The target is a phage tail assembly protein.

Target sequence: MPEKIVKLSRKYEFPGGDPFDEVRLRPPTYKEIFMDGIGEPRETHLVAGQPMVVTHYEAIDRHLINICQSPRYDALSALEAHDAIDVAEAVCDFFMRQPELHKPST

Starting minibinder sequence: GLSRAERRLARLVRQLIRILRQAMAAARRGDPQARRQALEIIEAMERGEYSRSPEARRVAAVYRRELQ

Predicted structure:
């Protein structure tokens, strides 16, 4: 499972680090998800035949502490809301199953 | 304070309440499928997988009374 690069809407500066315009994330591990109990960041439940989607932002943040490769995790405090949400979506994307329709590699 | 499991349940219940409110609004407009949906959600909150939440039980009681 490859790393993810989240392109940000602008260049950010953070004291004690280089300016950055992207966030690099590694995949979460079995240990982080299950043994540490961070779990899935987003759940879908069927309620009366209707999907209910719940995002656990606490779990996203806990994953980011471990998986943010660059910049340092504490530099994420500088992100504007829309860039912060883009990073949160990238964390959730590690937990999505890939479509069954992609072609076999030969 | 609250455990992670209790915080997870609270987040699920808050989202469930939003869905129930939408179903109740449609039921008030006369949508019979929305009425059935609301009753199913209420039952899940009263006796189902969300019933460990006191908030879910309290909200379910209010809306069940409205549907009677």
């Amino acid at each position: 499972m490859p790393e993810k690069i989240v392109k940000l809407s602008r260049k950010y500066e953070f004291p004690g680090g280089d300016p950055f315009d992207e966030v690099r994330l590694r995949p979460p591990t079995y240990k982080e998800i299950f043994m540490d109990g961070i779990g899935e960041p987003r759940e879908t439940h069927l309620v009366a035949g209707q999907p209910m989607v719940v995002t656990h932002y606490e779990a996203i943040d806990r994953h980011l502490i471990n998986i943010c490769q660059s910049p340092r995790y504490d530099a994420l405090s500088a992100l504007e809301a829309h860039d912060a949400i883009d990073v949160a979506e990238a964390v959730c994307d590690f937990f999505m199953r890939q479509p069954e329709l992609h072609k076999p590699s030969t | 304070g609250l455990s992670r499991a209790e915080r997870r349940l609270a987040r699920l219940v808050r989202q469930l309440i939003r869905i129930l409110r939408q179903a109740m609004a449609a039921a008030r407009r006369g949508d019979p499928q929305a009425r059935r949906q609301a009753l199913e959600i209420i039952e899940a909150m009263e006796r189902g997988e969300y019933s460990r939440s006191p908030e879910a039980r309290r909200v379910a009681a209010v809306y069940r009374r409205e549907l009677q």

All structures and binding outcomes here are computed, not measured.

## Candidate 1

Binder Leu12 to Phe and Tyr50 to Ile give a predicted affinity far behind that of the starting design. Leu12 originally rests against target His45 and Val54, and Tyr50 against target Met52. The candidate has no reliable modelled placement, so neither mutation can be singled out.

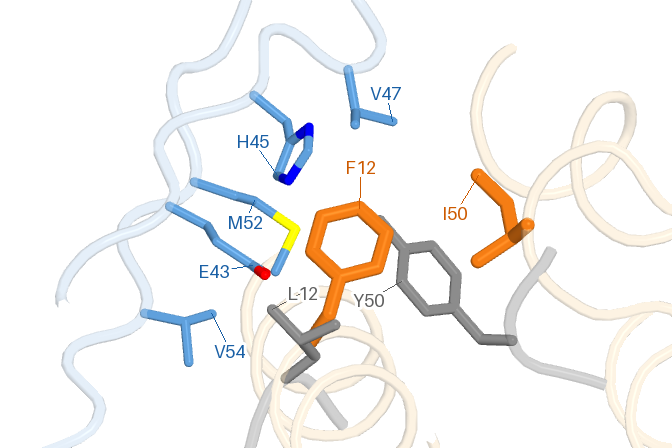
Leu12 to Phe and Tyr50 to Ile near target His45, Met52 and Val54, with old side chains gray, new ones orange and target residues blue. These views use one predicted model apiece and draw its polar contacts as dashes; the text counts only contacts that most of the models share.

## Candidate 2

Under Arg11 to Ala and Leu12 to Glu, the interface is predicted to become much weaker. Binder Arg11 hydrogen-bonds to target His56 and forms a salt bridge with target Glu58. Alanine's side chain can do neither, and glutamate brings charge beside hydrophobic target Val54. Either could matter, but the new contacts are uncertain.

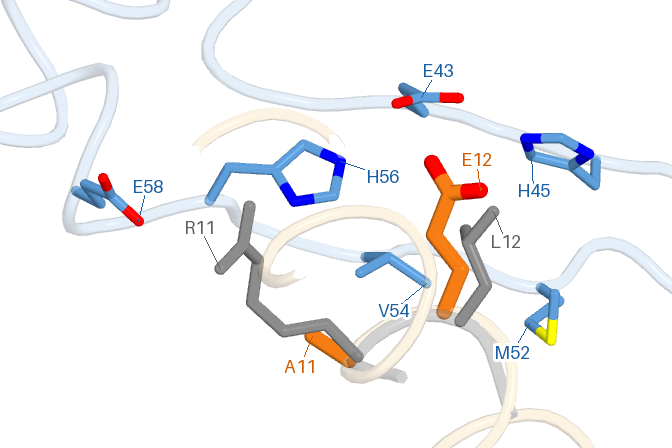
Arg11 to Ala and Leu12 to Glu, overlaid on the earlier pose near target Val54, His56 and Glu58.

## Candidate 3

Carrying Arg8 to Gln, the design is expected to be a far weaker binder than the start. Arg8 pairs with target Glu43 and lies against target His56. No dependable complex emerges with the shorter, neutral glutamine, which suggests that the site needs arginine's charge, reach or both.

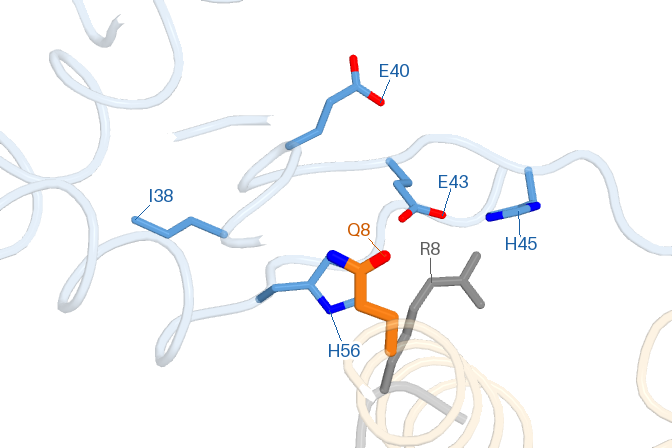
Arg8 to Gln beside target Glu40, Glu43 and His56.

## Candidate 4

Bearing Leu12 to Glu and Tyr50 to Leu, the binder is predicted to bind much less strongly, and the start remains the working design. Its placement is unresolved. Burying a carboxylate against target His45 and Val54 is plausibly costly, though removing the aromatic ring beside target Met52 may contribute.

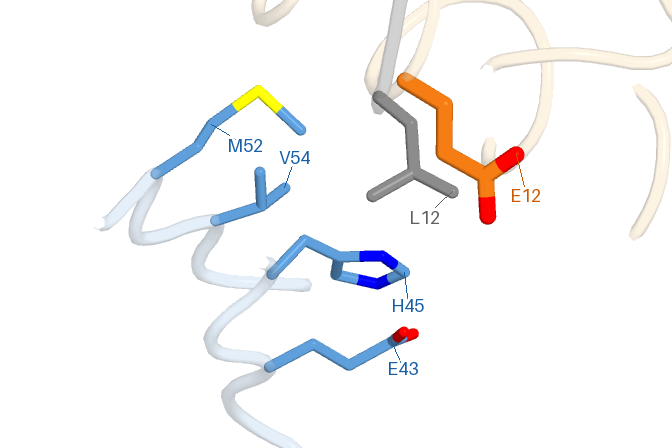
Leu12 to Glu, superimposed on the earlier pose near target Glu43, His45 and Val54.

## Candidate 5

The binder bearing Ala26 to Gly is predicted to stick to the target better than the working design, and replaces it. Position 26 lies in the first helix, where neither alanine nor glycine touches the target consistently. The contacts do not explain the gain.

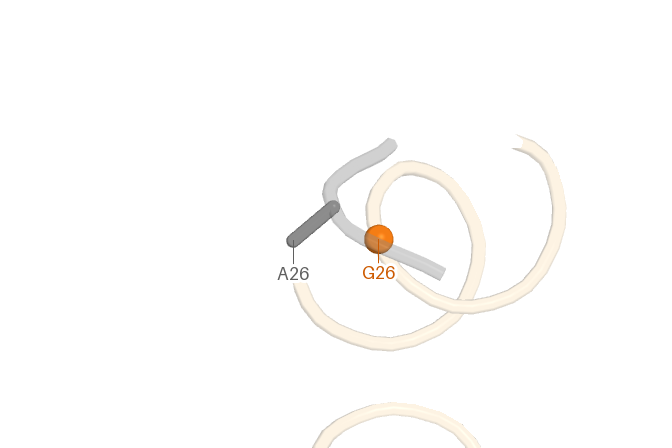
Ala26 to Gly, with no target residue near enough to draw.

## Candidate 6

With Arg4 to Lys and Ile41 to Trp, the binder is expected to bind far less avidly. Arg4 sits against the like-charged target Arg62, while Ile41, in the second helix, meets target Val47 and Ala48. Lysine keeps the positive charge and tryptophan may crowd the small hydrophobic patch, but there is no trustworthy structure to confirm either effect.

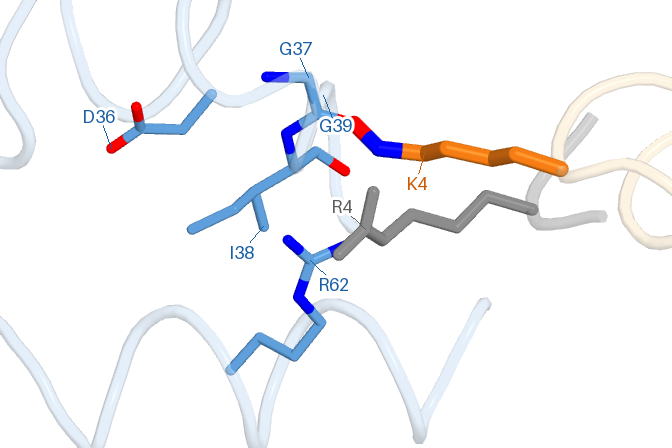
Arg4 to Lys near target Gly37, Ile38 and Arg62.

## Candidate 7

The computed affinity of the candidate with Gln37 to Asn and Ile41 to Leu comes out far behind the working design's. Both original residues touch target Ala48, and Ile41 also reaches target Val47. Leucine's different branching or asparagine's shorter reach could spoil that fit, although the new arrangement is uncertain.

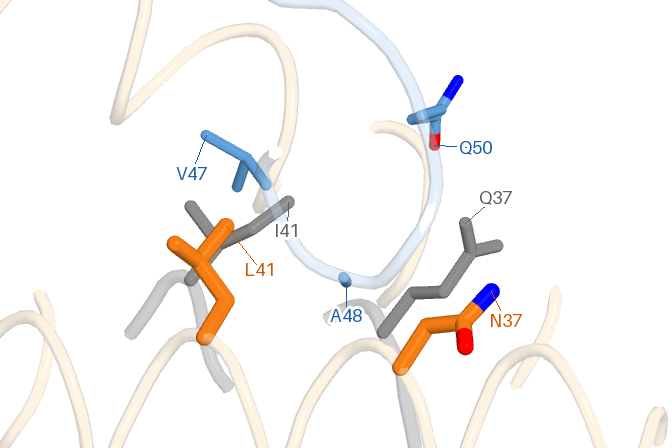
Gln37 to Asn and Ile41 to Leu beside target Val47, Ala48 and Gln50.

## Candidate 8

Under Arg8 to Tyr and Ile19 to Met, the modelled interface becomes much weaker, with no well-defined geometry. Tyrosine cannot reproduce the salt bridge to target Glu43, consistent with the result for glutamine. Replacing Ile19 may also disturb its packing against target Met52.

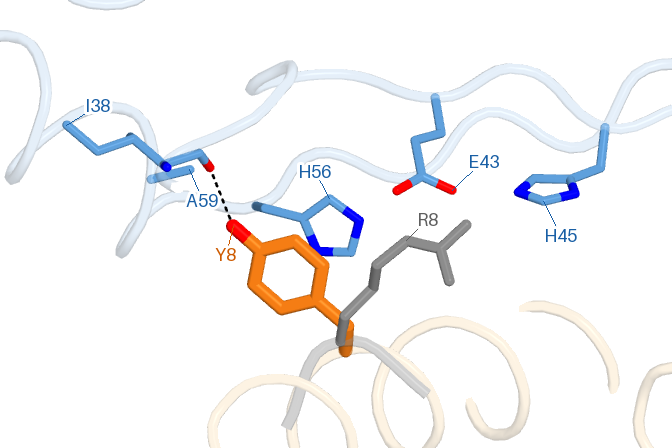
Arg8 to Tyr near target Ile38, Glu43 and His56.

## Candidate 9

Carrying Leu12 to Glu and Met24 to Ile, the candidate is predicted to be a far weaker binder than the working design, and cannot be placed reliably. Binder Met24 has no persistent target contact, so suspicion falls on the charge replacing leucine beside target His45 and Val54. All three candidates with Glu12 fare poorly, though each has a second mutation.

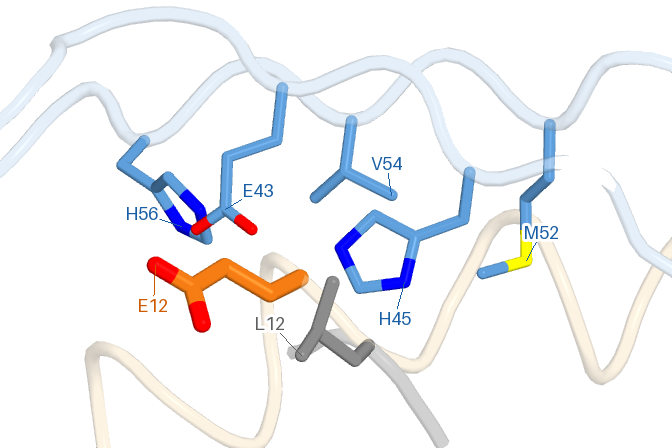
Leu12 to Glu, overlaid on the earlier pose beside target Glu43, His45 and Val54.

## Candidate 10

Bearing Arg11 to Trp, the binder is predicted to bind the target much less strongly. Arg11 engages target His56 and Glu58, whereas tryptophan's contacts are unresolved. Beyond removing the charge, the bulky ring may be unable to keep the hydrogen bond and close fit with His56.

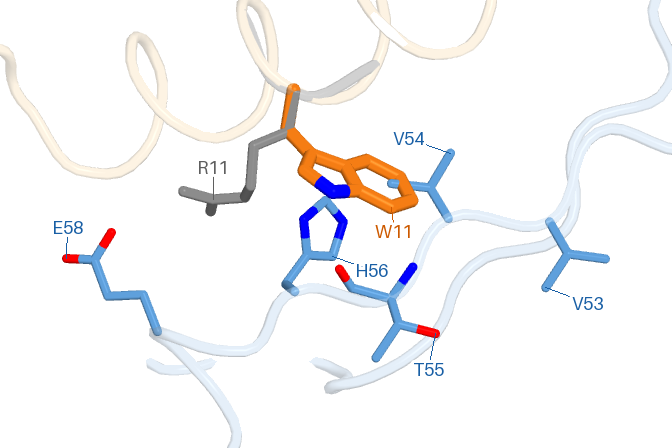
Arg11 to Trp, laid onto the earlier pose near target Val54, His56 and Glu58.

## Candidate 11

The binder bearing Arg4 to His and Arg11 to Asp is modelled as sticking better than the working design, and both mutations are carried forward. His4 nestles against target Ile38, Ala59 and Arg62, and hydrogen-bonds to target Glu58 and the backbone of target Gly37 and Ile38. Being mostly neutral, it probably eases the repulsion from Arg62.

Asp11 keeps the hydrogen bond and packing with target His56 but gives up the salt bridge to Glu58. Elsewhere, binder Arg8 gains hydrogen bonds to the backbone of target Ile38 and Glu40, while binder Tyr50 loses contact with target Met52. His4 seems the likelier source of the gain, but it is not tested alone.

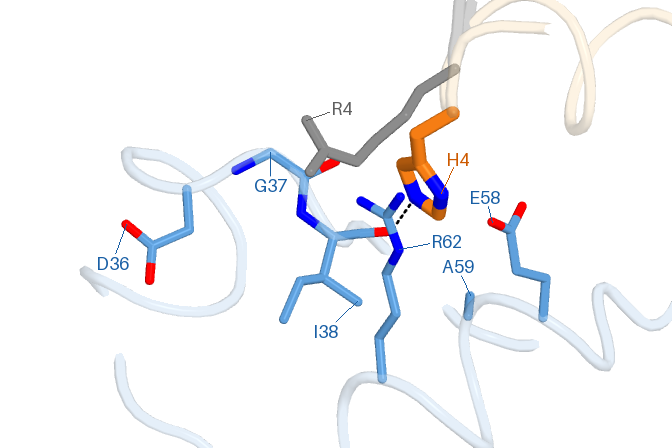
Arg4 to His among target Gly37, Ile38, Glu58, Ala59 and Arg62.

## Candidate 12

The predicted affinity with Asp11 to Arg and Gln37 to Asn comes out ahead, making this the working design. The restored Arg11 regains the salt bridge to target Glu58 while holding target His56, and Asn37 still touches target Ala48. Binder His4 now packs against Glu58 but loses its bond to target Gly37, and binder Tyr50 settles against target His45.

Restoring a positive charge beside Glu58 plausibly helps, though the two mutations are not separated. Asn37 is tolerated here, which points toward Leu41 as the problem in candidate 7.

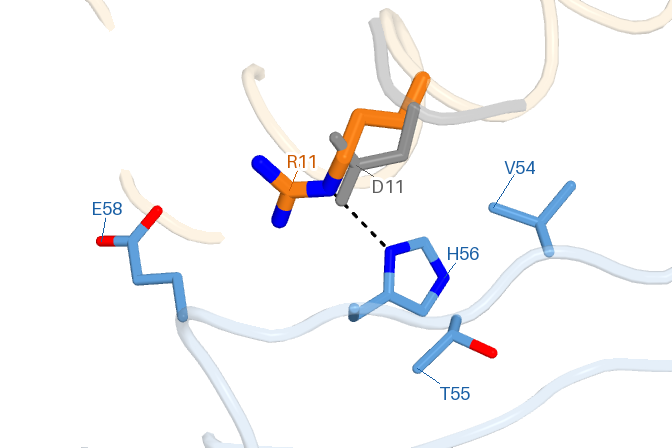
Asp11 to Arg beside target His56 and Glu58.

## Candidate 13

Under His4 to Gly, the computed interface becomes much weaker. His4 bonds to the backbone of target Ile38 and fits against that residue and target Glu58, Ala59 and Arg62, whereas glycine makes no lasting contact. Avoiding a positive charge therefore appears insufficient, and the site seems to need a side chain that fills it.

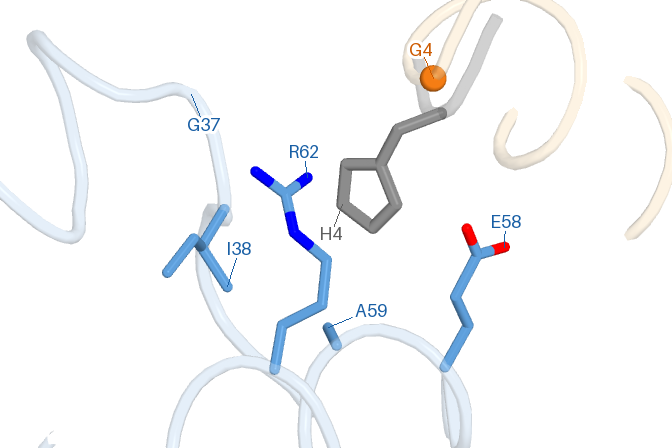
His4 to Gly near target Ile38, Glu58, Ala59 and Arg62.

## Candidate 14

With Glu40 to Val and Ile41 to Trp, the binder is expected to bind far less avidly. Binder Glu40 leans on target Ala48, and Ile41 on target Val47 and Ala48. As in candidate 6, no convincing complex forms with Trp41, suggesting excess bulk, although Val40 may share responsibility.

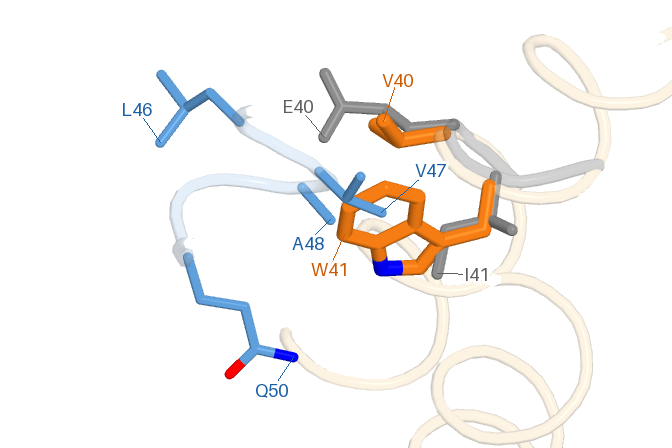
Binder Glu40 to Val and Ile41 to Trp, superimposed on the earlier pose near target Val47 and Ala48.

## Candidate 15

Carrying Ile41 to Val, the candidate is predicted to be a weaker binder than the working design. Valine is one carbon smaller and only grazes target Val47 and Ala48, where isoleucine packs against both. Binder Glu40 gains a hydrogen bond to the Ala48 backbone, apparently too little to offset the lost hydrophobic contact.

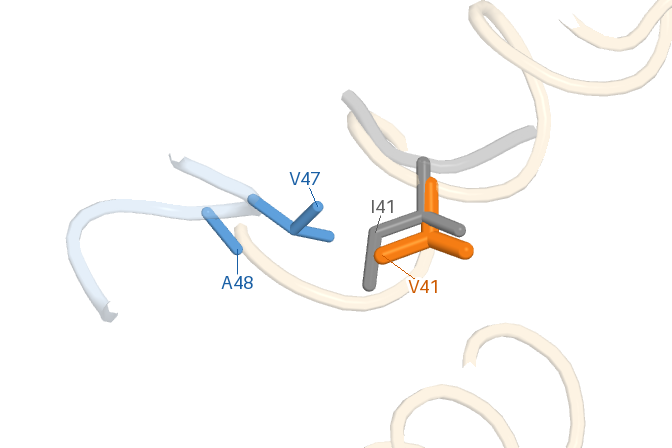
Ile41 to Val beside target Val47 and Ala48.

## Candidate 16

Bearing Arg7 to Asn and Tyr50 to Leu, the binder is predicted to bind much less strongly. Arg7 forms a salt bridge with target Glu58, while Tyr50, in a loop, hydrogen-bonds to target His45 and lies against it and target Met52. The replacements lack the charge and hydroxyl for those bonds, but without a reliable structure or single mutations, their separate costs are unknown.

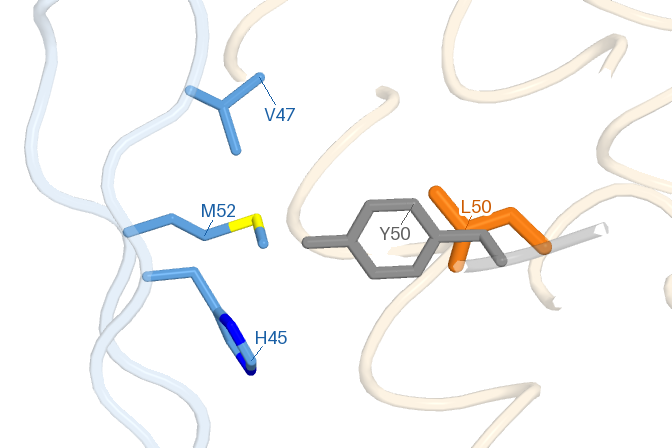
Tyr50 to Leu near target His45, Val47 and Met52.

## The resulting design

Candidate 12 is the best overall, with predicted binding far better than the start. It differs from the start by Arg4 to His, Ala26 to Gly and Gln37 to Asn.

Final sequence: GLSHAERRLARLVRQLIRILRQAMAGARRGDPQARRNALEIIEAMERGEYSRSPEARRVAAVYRRELQ

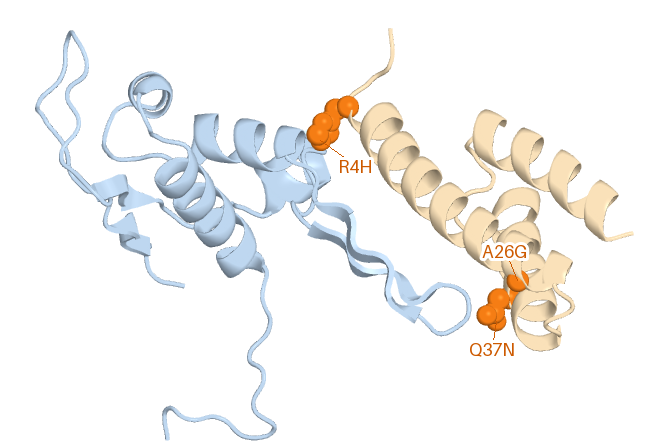
The whole final complex, with the target pale blue, the binder pale orange and side chains that differ from the start as orange spheres.

## What the predictions favor

The binder's first helix carries most of the interface and begins with a polar stretch. The predictions favor histidine at position 4, filling the site beside target Ile38 and Arg62, over glycine or a positively charged residue. They favor arginine at position 8 for target Glu43 and the nearby backbone, and at positions 7 and 11 for target Glu58. Position 11 accepts aspartate alongside His4, with the target His56 contact preserved, but tryptophan is disfavored.

The remainder is largely hydrophobic. Binder Leu12, Gln15, Leu16 and Ile19 cover target His45, Val47, Met52 and Val54, with binder Tyr50 alongside. The predictions favor keeping Leu12 and Tyr50 and avoiding an acid at position 12, although that evidence comes from paired mutations, and positions 15 and 16 are untested. Gly26 is favored for reasons the contacts do not reveal. Against target Val47 and Ala48, the preferred residue at binder position 41 is isoleucine: valine appears too small, and every candidate with leucine or tryptophan there falls far behind.